# Recognition of a ribosomal subunit interface protein by a nanobody

Target, ribosomal subunit interface protein: MTIQLNTDKNLTVHQEYEEKIKGMIKEGIGKFDDLITRLEVHLSDENGSKEGLDDKRCLLEARISGREPVAVSSLGNNYDLAIHGAIAKLKSKLETIAGKLKAH

Starting nanobody: EVQLVESGGGLVQPGGSLTLSCAASGFTSRIFGMAWYRQAPGKKRELVAGILLLGSTFYADSVKGRFTISRDNAKNSVYLQMNSLRAEDTAVYYCAAGSGDVTFLDLDDLYWGQGTLVTVSS

The two are predicted to dock like this:
Amino acid sequence: MTIQLNTDKNLTVHQEYEEKIKGMIKEGIGKFDDLITRLEVHLSDENGSKEGLDDKRCLLEARISGREPVAVSSLGNNYDLAIHGAIAKLKSKLETIAGKLKAH
Amino acid sequence: EVQLVESGGGLVQPGGSLTLSCAASGFTSRIFGMAWYRQAPGKKRELVAGILLLGSTFYADSVKGRFTISRDNAKNSVYLQMNSLRAEDTAVYYCAAGSGDVTFLDLDDLYWGQGTLVTVSS
């Protein structure tokens, strides 16, 4: 699969963290590599005017070969947690999709 | 209160064109995906086209090359340009939207409009 990382303005992701994110994705959903053609990753800070809440968000859009795309989103206190949560959600959706394909 | 309002349906001759519009309101969080489904009498509701917040699109094989989906994220609106219409495109067209996790395989996770009828007949 091709992995594309995008961020909102005001967020810079250095190469080392980009490689960490790709590693987390491979660990979590790498077994679906033949199913996913492209994964869009978008990181954002949702805590605009509010203090004390840690609203980091990871959005994943997965383009699935020959099928409808899937979007999942997770919030966390930091980007590692948001990314991990989104990967877990996507893994669950992919397992459901793969199960339906197997049952056909 | 979540509302999806479709417009643009009607009667059209084969080979003609229509543009469907859907405006979403009342969502408390960002809309990650919007789509058009259709249901002909006696058939299952089927996905026609979908578009996600970051621009990923999908088209059913039966409409690819003839239909174009687009969205205006600032207005929470989605549009379906339907060209080269055929009799088999006759159906009630439904707008759908998801503000959480979006999979077009699971119809229960989506909010639905009430539908707009498209009739293609000579």

All structures and binding outcomes described here were computed predictions, never measured in an experiment. Residues are numbered sequentially along each chain, without an antibody numbering scheme.

The site lay mostly on the target's β-strands, where nonpolar Leu59, Val70, Ala71 and Val72 sat among polar or charged Arg38, Glu40, His42, Arg57, Glu61, Arg63 and Ser73. A target loop supplied Arg67, Glu68 and Pro69, and helical Lys89 and Lys93 completed the surface. The nanobody met it mainly through its three binding loops, CDR1, CDR2 and CDR3.

Every edit was made in the nanobody. Each variant was built from, and compared with, the best design so far, called the reference, which at first was the starting sequence.

## Phe32Tyr and Leu52Ile

Phe32 in CDR1 rested on target Leu59 and Ser73, and Leu52 in CDR2 on target Glu61, Pro69 and Ala71. Changing them to tyrosine and isoleucine was expected to hurt. The variant could not be placed reliably on the target. Either the added hydroxyl or the shifted branch may have fitted poorly, but their effects could not be separated.

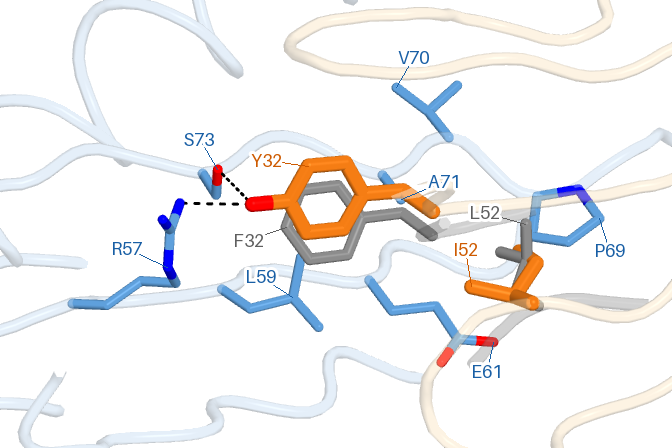
Leu52Ile and Phe32Tyr, with old side chains gray, new ones orange, and target residues, including Leu59, Glu61, Pro69, Ala71 and Ser73, blue. Here and below, any dashes link polar atoms that lie close in one sampled model; the description keeps to bonds found in a majority of the models.

## Leu54Gly and Asp101Arg

Glycine replaced CDR2 Leu54, which touched target His42, Leu59 and Glu61 and hydrogen-bonded to Glu61 through the backbone. Arginine replaced CDR3 Asp101, which lay against target Val72 and formed a salt bridge with Lys89. The pair was expected to hurt, and no dependable binding geometry emerged. Lost nonpolar surface and a positive charge facing lysine were both plausible causes.

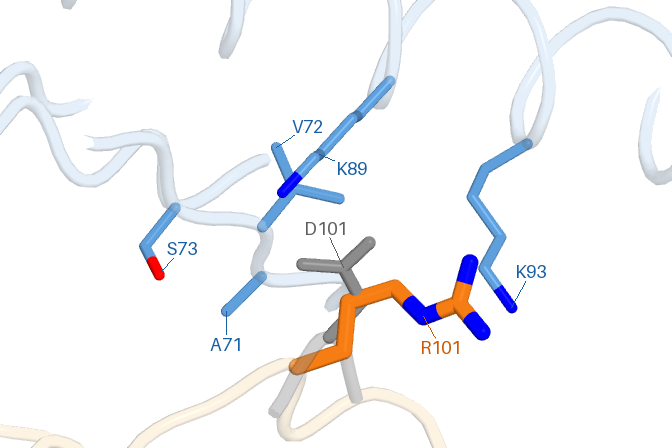
Asp101Arg beside target Val72, Ser73, Lys89 and Lys93.

## Leu105Ser

Leu105 in CDR3 only grazed target Glu68 and Ile97. Serine in its place was expected to make little difference, and the reference stood. The new residue still brushed Glu68, suggesting a position at the rim that contributed little.

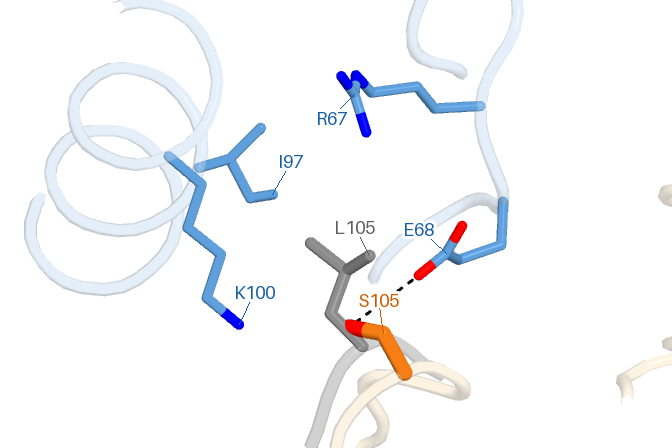
Leu105Ser with target Arg67, Glu68, Ile97 and Lys100.

## Ser56Asp

Ser56 in CDR2 hydrogen-bonded to target Glu61 and Arg63 and lay against Arg63 and Pro69. An aspartate here was expected to hurt. The modelled complex was too uncertain to supply contacts, although repulsion from target Glu61 may have outweighed any attraction to Arg63.

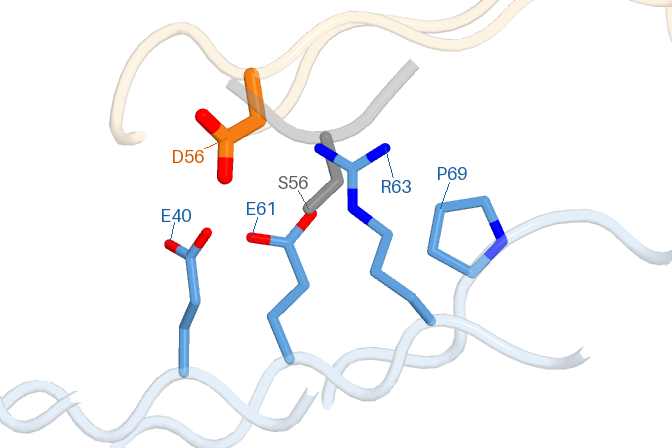
Ser56Asp among target Glu40, Glu61, Arg63 and Pro69.

## Asp101Tyr

Asp101, the partner of target Val72 and Lys89, was next changed alone, to tyrosine. This edit was expected to hurt, and it left the nanobody without a well-defined placement. A bulky neutral ring cannot keep a salt bridge, so losing the pairing with Lys89 was a likely cause, consistent with the earlier arginine variant.

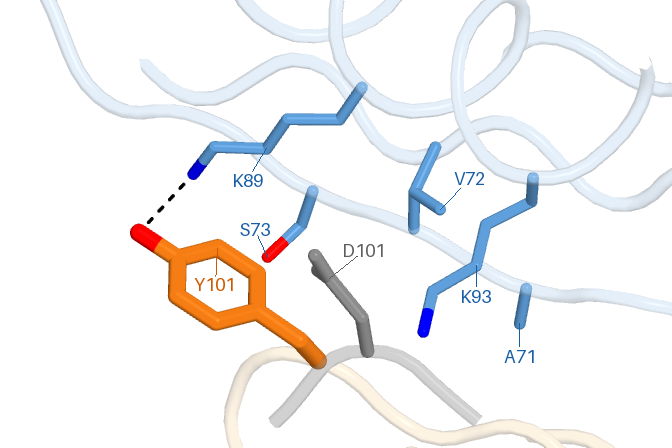
Asp101Tyr near target Val72, Ser73, Lys89 and Lys93.

## Leu53Phe

Leu53 in CDR2 engaged target Glu61 through a backbone hydrogen bond. Phenylalanine was expected neither to help nor to hurt, and was not kept. Its ring met target Leu59, but the hydrogen bond disappeared, as did the packing of binder Ser56 on target Arg63 and Pro69 and of binder Phe58 on Arg67. Gain and loss may have cancelled.

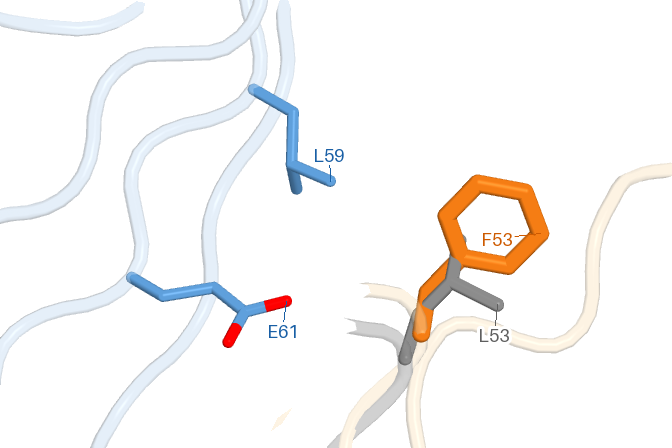
Leu53Phe with target Leu59 and Glu61.

## Arg30Ile and Phe32Leu

In CDR1, Arg30 formed a salt bridge with target Glu46 while lying near the like-charged Arg57, and Phe32 covered target Leu59 and Ser73. Isoleucine and leucine in their places were expected to help, and this variant became the reference.

Ile30 scarcely reached Arg57, whereas Leu32 met target Leu59, Ala71, Val72 and Ser73. Binder Ser56 stopped packing against Arg63. Relief of charge repulsion or a better fit to the strands could have explained the gain, so neither edit could be credited alone.

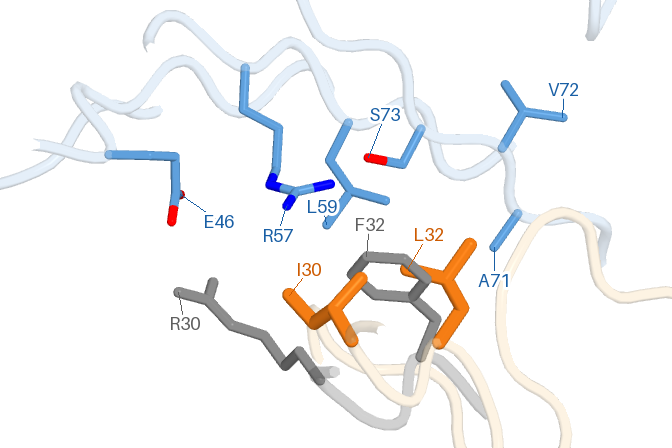
Phe32Leu and Arg30Ile with target Glu46, Arg57, Leu59, Ala71, Val72 and Ser73.

## Phe58Tyr

Phe58 in CDR2 leaned on Arg67 and Glu68 of the target loop. Adding a hydroxyl to make tyrosine was expected to help, and the edit was carried forward.

Tyr58 kept the same partners. Elsewhere, binder Leu54 reached target Glu40, binder Gly55 gained a backbone hydrogen bond to Glu61, and binder Asp101 lost contact with Lys93. A more polar ring may have suited the charged loop, though no bond from the hydroxyl appeared.

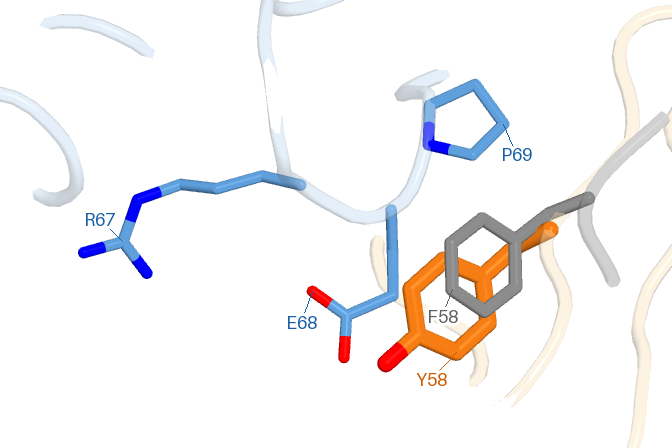
Phe58Tyr beside target Arg67, Glu68 and Pro69.

## Ile30Arg and Tyr58Phe

Ile30, just within reach of target Arg57, and Tyr58, against target Arg67 and Glu68, were returned to their starting identities. Together the reversions were expected to hurt.

Arg30 regained both its salt bridge to Glu46 and its closeness to Arg57. Phe58 added target Pro69, while binder Leu52 lost Val70. Undoing the favorable tyrosine edit could have accounted for the result, leaving the role of position 30 unresolved.

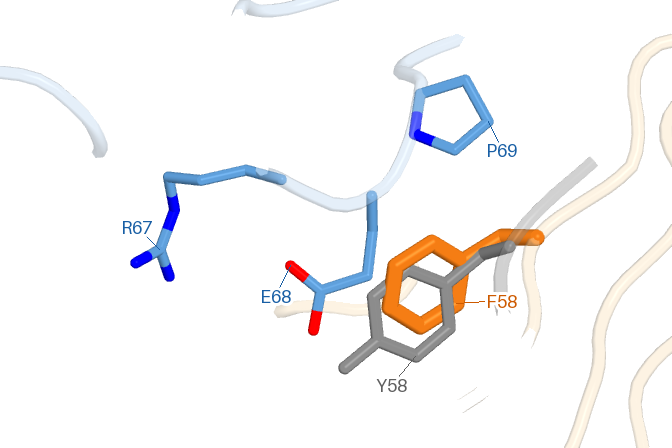
Tyr58Phe with target Arg67, Glu68 and Pro69.

## Thr103Ile

Thr103 in CDR3 sat against target Val70 and Lys93. Exchanging it for isoleucine was expected to hurt. Ile103 made only glancing contact with target Val70 and Ala71. CDR2 also loosened, with Leu54 losing target Glu40, and Gly55 and Ser56 losing contacts with Glu61. The larger, wholly nonpolar side chain apparently could not settle where threonine had.

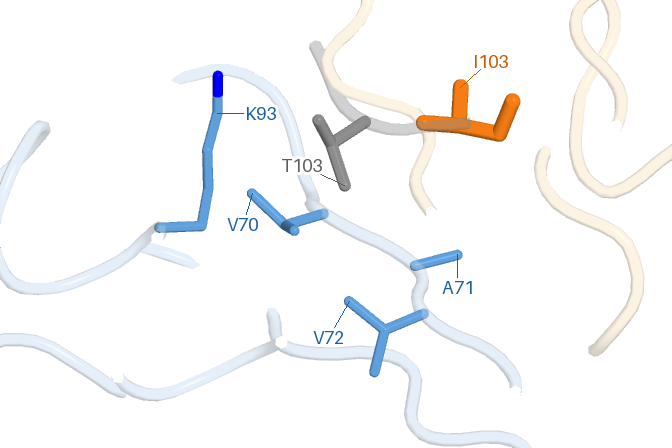
Thr103Ile near target Val70, Ala71, Val72 and Lys93.

## Leu52Ile and Thr103Ser

Leu52 now touched target Glu61, Pro69, Val70 and Ala71, and Thr103 touched Val70 and Lys93. Their replacement by isoleucine and serine was expected to hurt greatly.

Ile52 retained only Glu61 and Ala71, Ser103 merely skimmed Lys93, and binder Leu54 lost its hold on target Glu40 and Glu61. New contacts from binder Leu105 to target Ile97 and from binder Asp109 to Lys93, the latter a salt bridge, did not compensate. The two conservative edits seemed to have shifted the interface, with the share of each unknown.

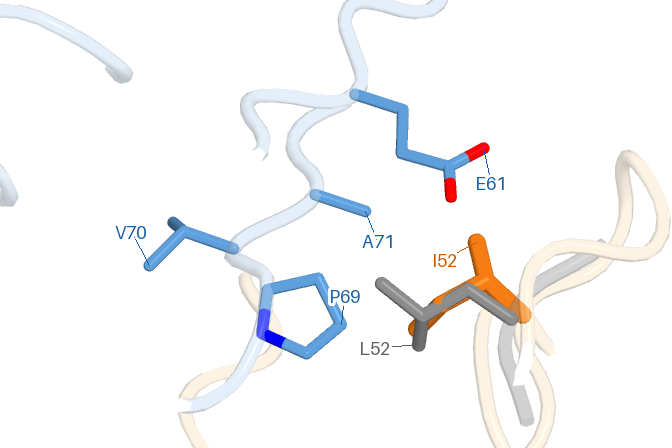
Leu52Ile with target Glu61, Pro69, Val70 and Ala71.

## Asp109Asn

Asp109 in CDR3 had no persistent partner on the target. Neutralizing it to asparagine was expected to leave binding about the same, and the edit was not retained. Asn109 likewise stayed clear, probably explaining the tolerance, although binder Asp101 gained a backbone hydrogen bond to target Lys93.

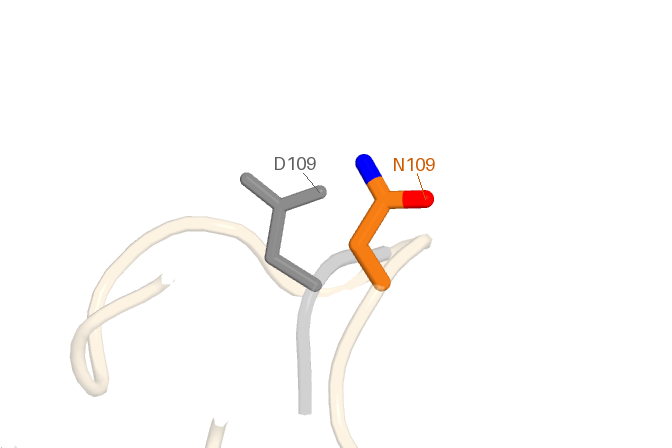
Asp109Asn, with no target residue near enough to be drawn.

## Ser56Arg

Ser56 hydrogen-bonded to target Glu61 and Arg63 and, in this reference, rested against Glu61 and Pro69. Arginine at this position was expected to hurt severely.

Arg56 formed a salt bridge with target Glu40 and touched Arg63, but brought its charge close to both Arg38 and Arg63. Binder Leu52, Leu54 and Gly55 lost contacts with target Val70, Glu40 and Glu61, respectively. Taken with the aspartate result, this suggested that either charge met repulsion on this mixed patch.

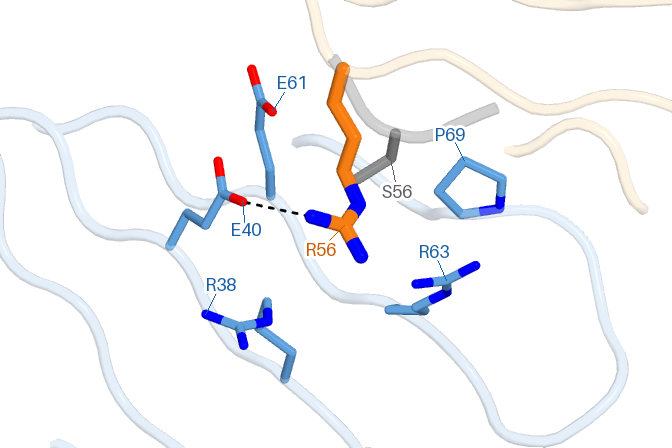
Ser56Arg among target Arg38, Glu40, Glu61, Arg63 and Pro69.

## Ser56Met

The same serine, with its hydrogen bonds to target Glu61 and Arg63, was then changed to methionine. The edit was expected to help and entered the reference.

Met56 lay across target Glu61, Ala62, Arg63 and Pro69, and binder Thr57 gained a backbone hydrogen bond to Arg63. The neighboring contacts lost with arginine were lost here too, which pointed to the side chain itself as the difference. A flexible, neutral chain could probably cover the nonpolar stems of the charged residues without repelling their tips.

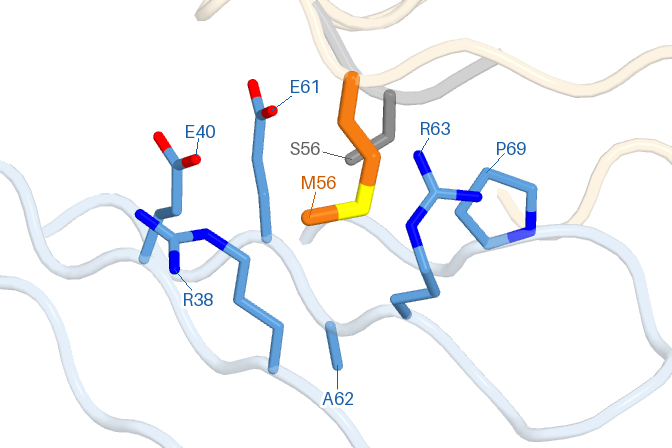
Ser56Met with target Arg38, Glu40, Glu61, Ala62, Arg63 and Pro69.

## Leu105Asn

Leu105 by now rested on target Glu68. Little change was expected from substituting asparagine, and leucine stayed. Asn105 lightly touched target Arg67 and Glu68. As with serine, the result implied that a nonpolar side chain was dispensable here.

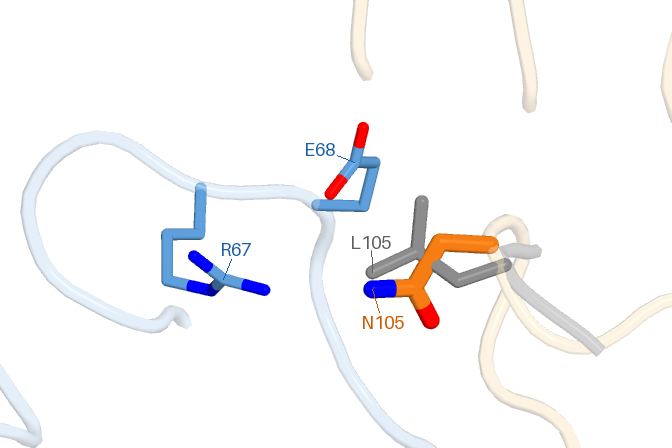
Leu105Asn beside target Arg67 and Glu68.

## Leu54Asn and Tyr58His

Leu54 covered target His42, Leu59 and Glu61, and Tyr58 spanned target Arg67, Glu68 and Pro69. Introducing asparagine and histidine was expected to hurt by a wide margin.

Asn54 kept its Glu61 contacts and hydrogen-bonded to target Glu40, but left His42 and Leu59. His58 held only Glu68. Binder Leu52 also lost Glu61, and binder Thr103 lost Lys93. The new hydrogen bond apparently could not repay the lost packing, though neither edit was tested alone.

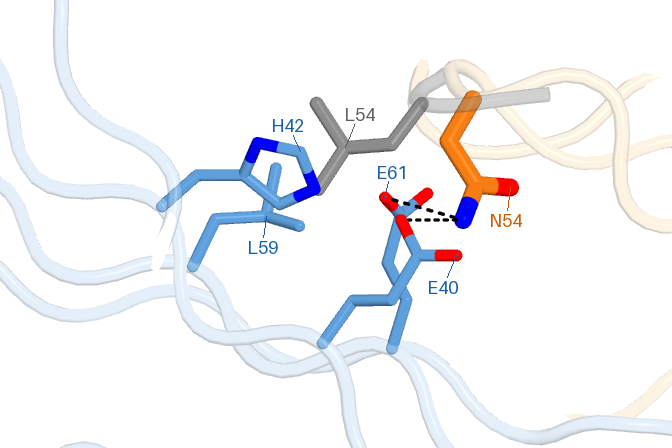
Leu54Asn with target Glu40, His42, Leu59 and Glu61.

## Leu110Phe

Leu110 in CDR3 made no lasting contact with the target. Enlarging it to phenylalanine was expected to help, and the variant became the reference. Phe110 also stayed off the target, while binder Leu32 gained target Leu59 and lost Val72. These contacts did not explain the improvement; an indirect effect on the shape of CDR3 was possible.

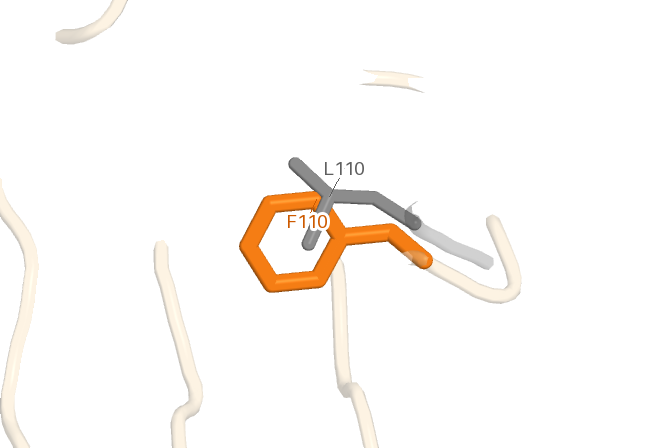
Leu110Phe, with no target residue close enough to appear.

## Leu52Arg

Leu52 was seated on target Glu61, Pro69 and Ala71. Putting arginine there was expected to hurt badly, and no trustworthy arrangement of the complex was found. Despite the nearby glutamate, the space beside proline and alanine was probably ill suited to a long, charged side chain.

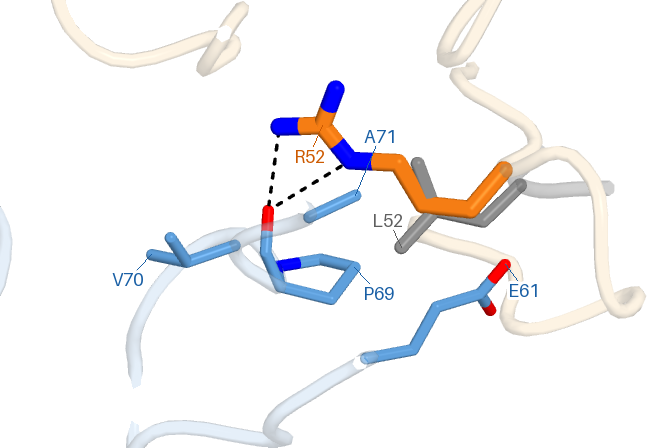
Leu52Arg near target Glu61, Pro69, Val70 and Ala71.

## Leu32Val

Leu32 contacted target Leu59 and Ser73. Shortening it to valine was expected to have little effect, so the reference remained. Val32 only brushed target Leu59 and Ala71, suggesting that close packing at this position was not essential.

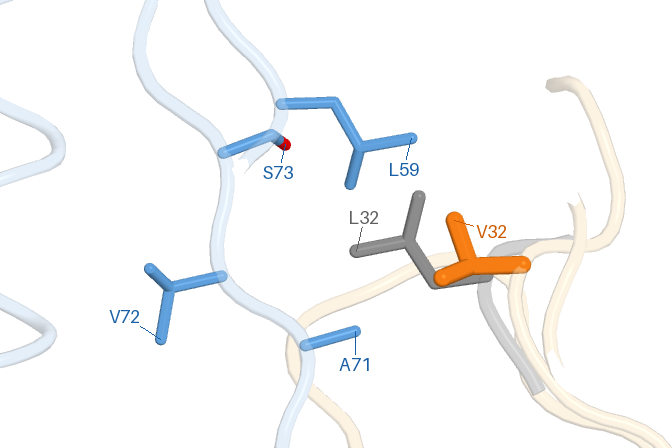
Leu32Val with target Leu59, Ala71, Val72 and Ser73.

## The final design

The best design combined Arg30Ile, Phe32Leu, Ser56Met, Phe58Tyr and Leu110Phe. Together these edits were expected to help greatly relative to the start, although the interface was predicted with only moderate confidence.

Final nanobody: EVQLVESGGGLVQPGGSLTLSCAASGFTSIILGMAWYRQAPGKKRELVAGILLLGMTYYADSVKGRFTISRDNAKNSVYLQMNSLRAEDTAVYYCAAGSGDVTFLDLDDFYWGQGTLVTVSS

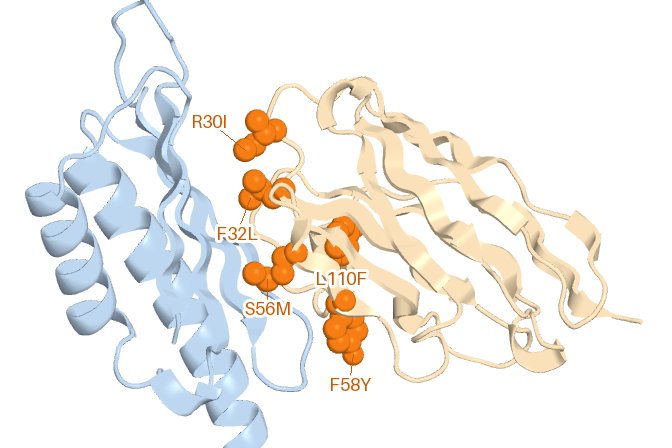
The whole final complex, with the target pale blue, the binder pale orange, and side chains that differ from the start as orange spheres.

## What the target asked of a binder

The predictions favored a CDR2 of uncharged side chains, even though the surface it covered was rich in charge. Binder Leu52 lay on target Glu61, Pro69 and Ala71, and binder Leu54 on His42, Leu59 and Glu61. Every variant that altered either leucine fared worse, though only Leu52Arg was tested singly. Methionine was preferred at binder position 56, across target Glu61 to Arg63, and tyrosine at 58, against the Arg67 to Pro69 loop. Backbone hydrogen bonds served the polar groups, linking binder Leu53 and Leu54 to target Glu61, and binder Thr57 to Arg63.

In CDR3, the predictions favored aspartate at 101, paired with target Lys89 and hydrogen-bonded to the backbone of Ser73, and threonine at 103, against target Val70 and Lys93. Binder Val102 bonded backbone to backbone with target Ala71, and binder Phe104 covered Glu68 and Pro69, but neither was varied. Phenylalanine was favored at 110 for no evident reason. In CDR1, Ile30 and Leu32 were favored as a pair, with valine about as good at 32. Positions 53, 105 and 109 tolerated the replacements tried.

The predictions argued against either charge at binder position 56, arginine at 52, loss of the acid at 101 and isoleucine at 103. More broadly, variants that gained a salt bridge or side-chain hydrogen bond while giving up CDR2 packing were expected to bind less well.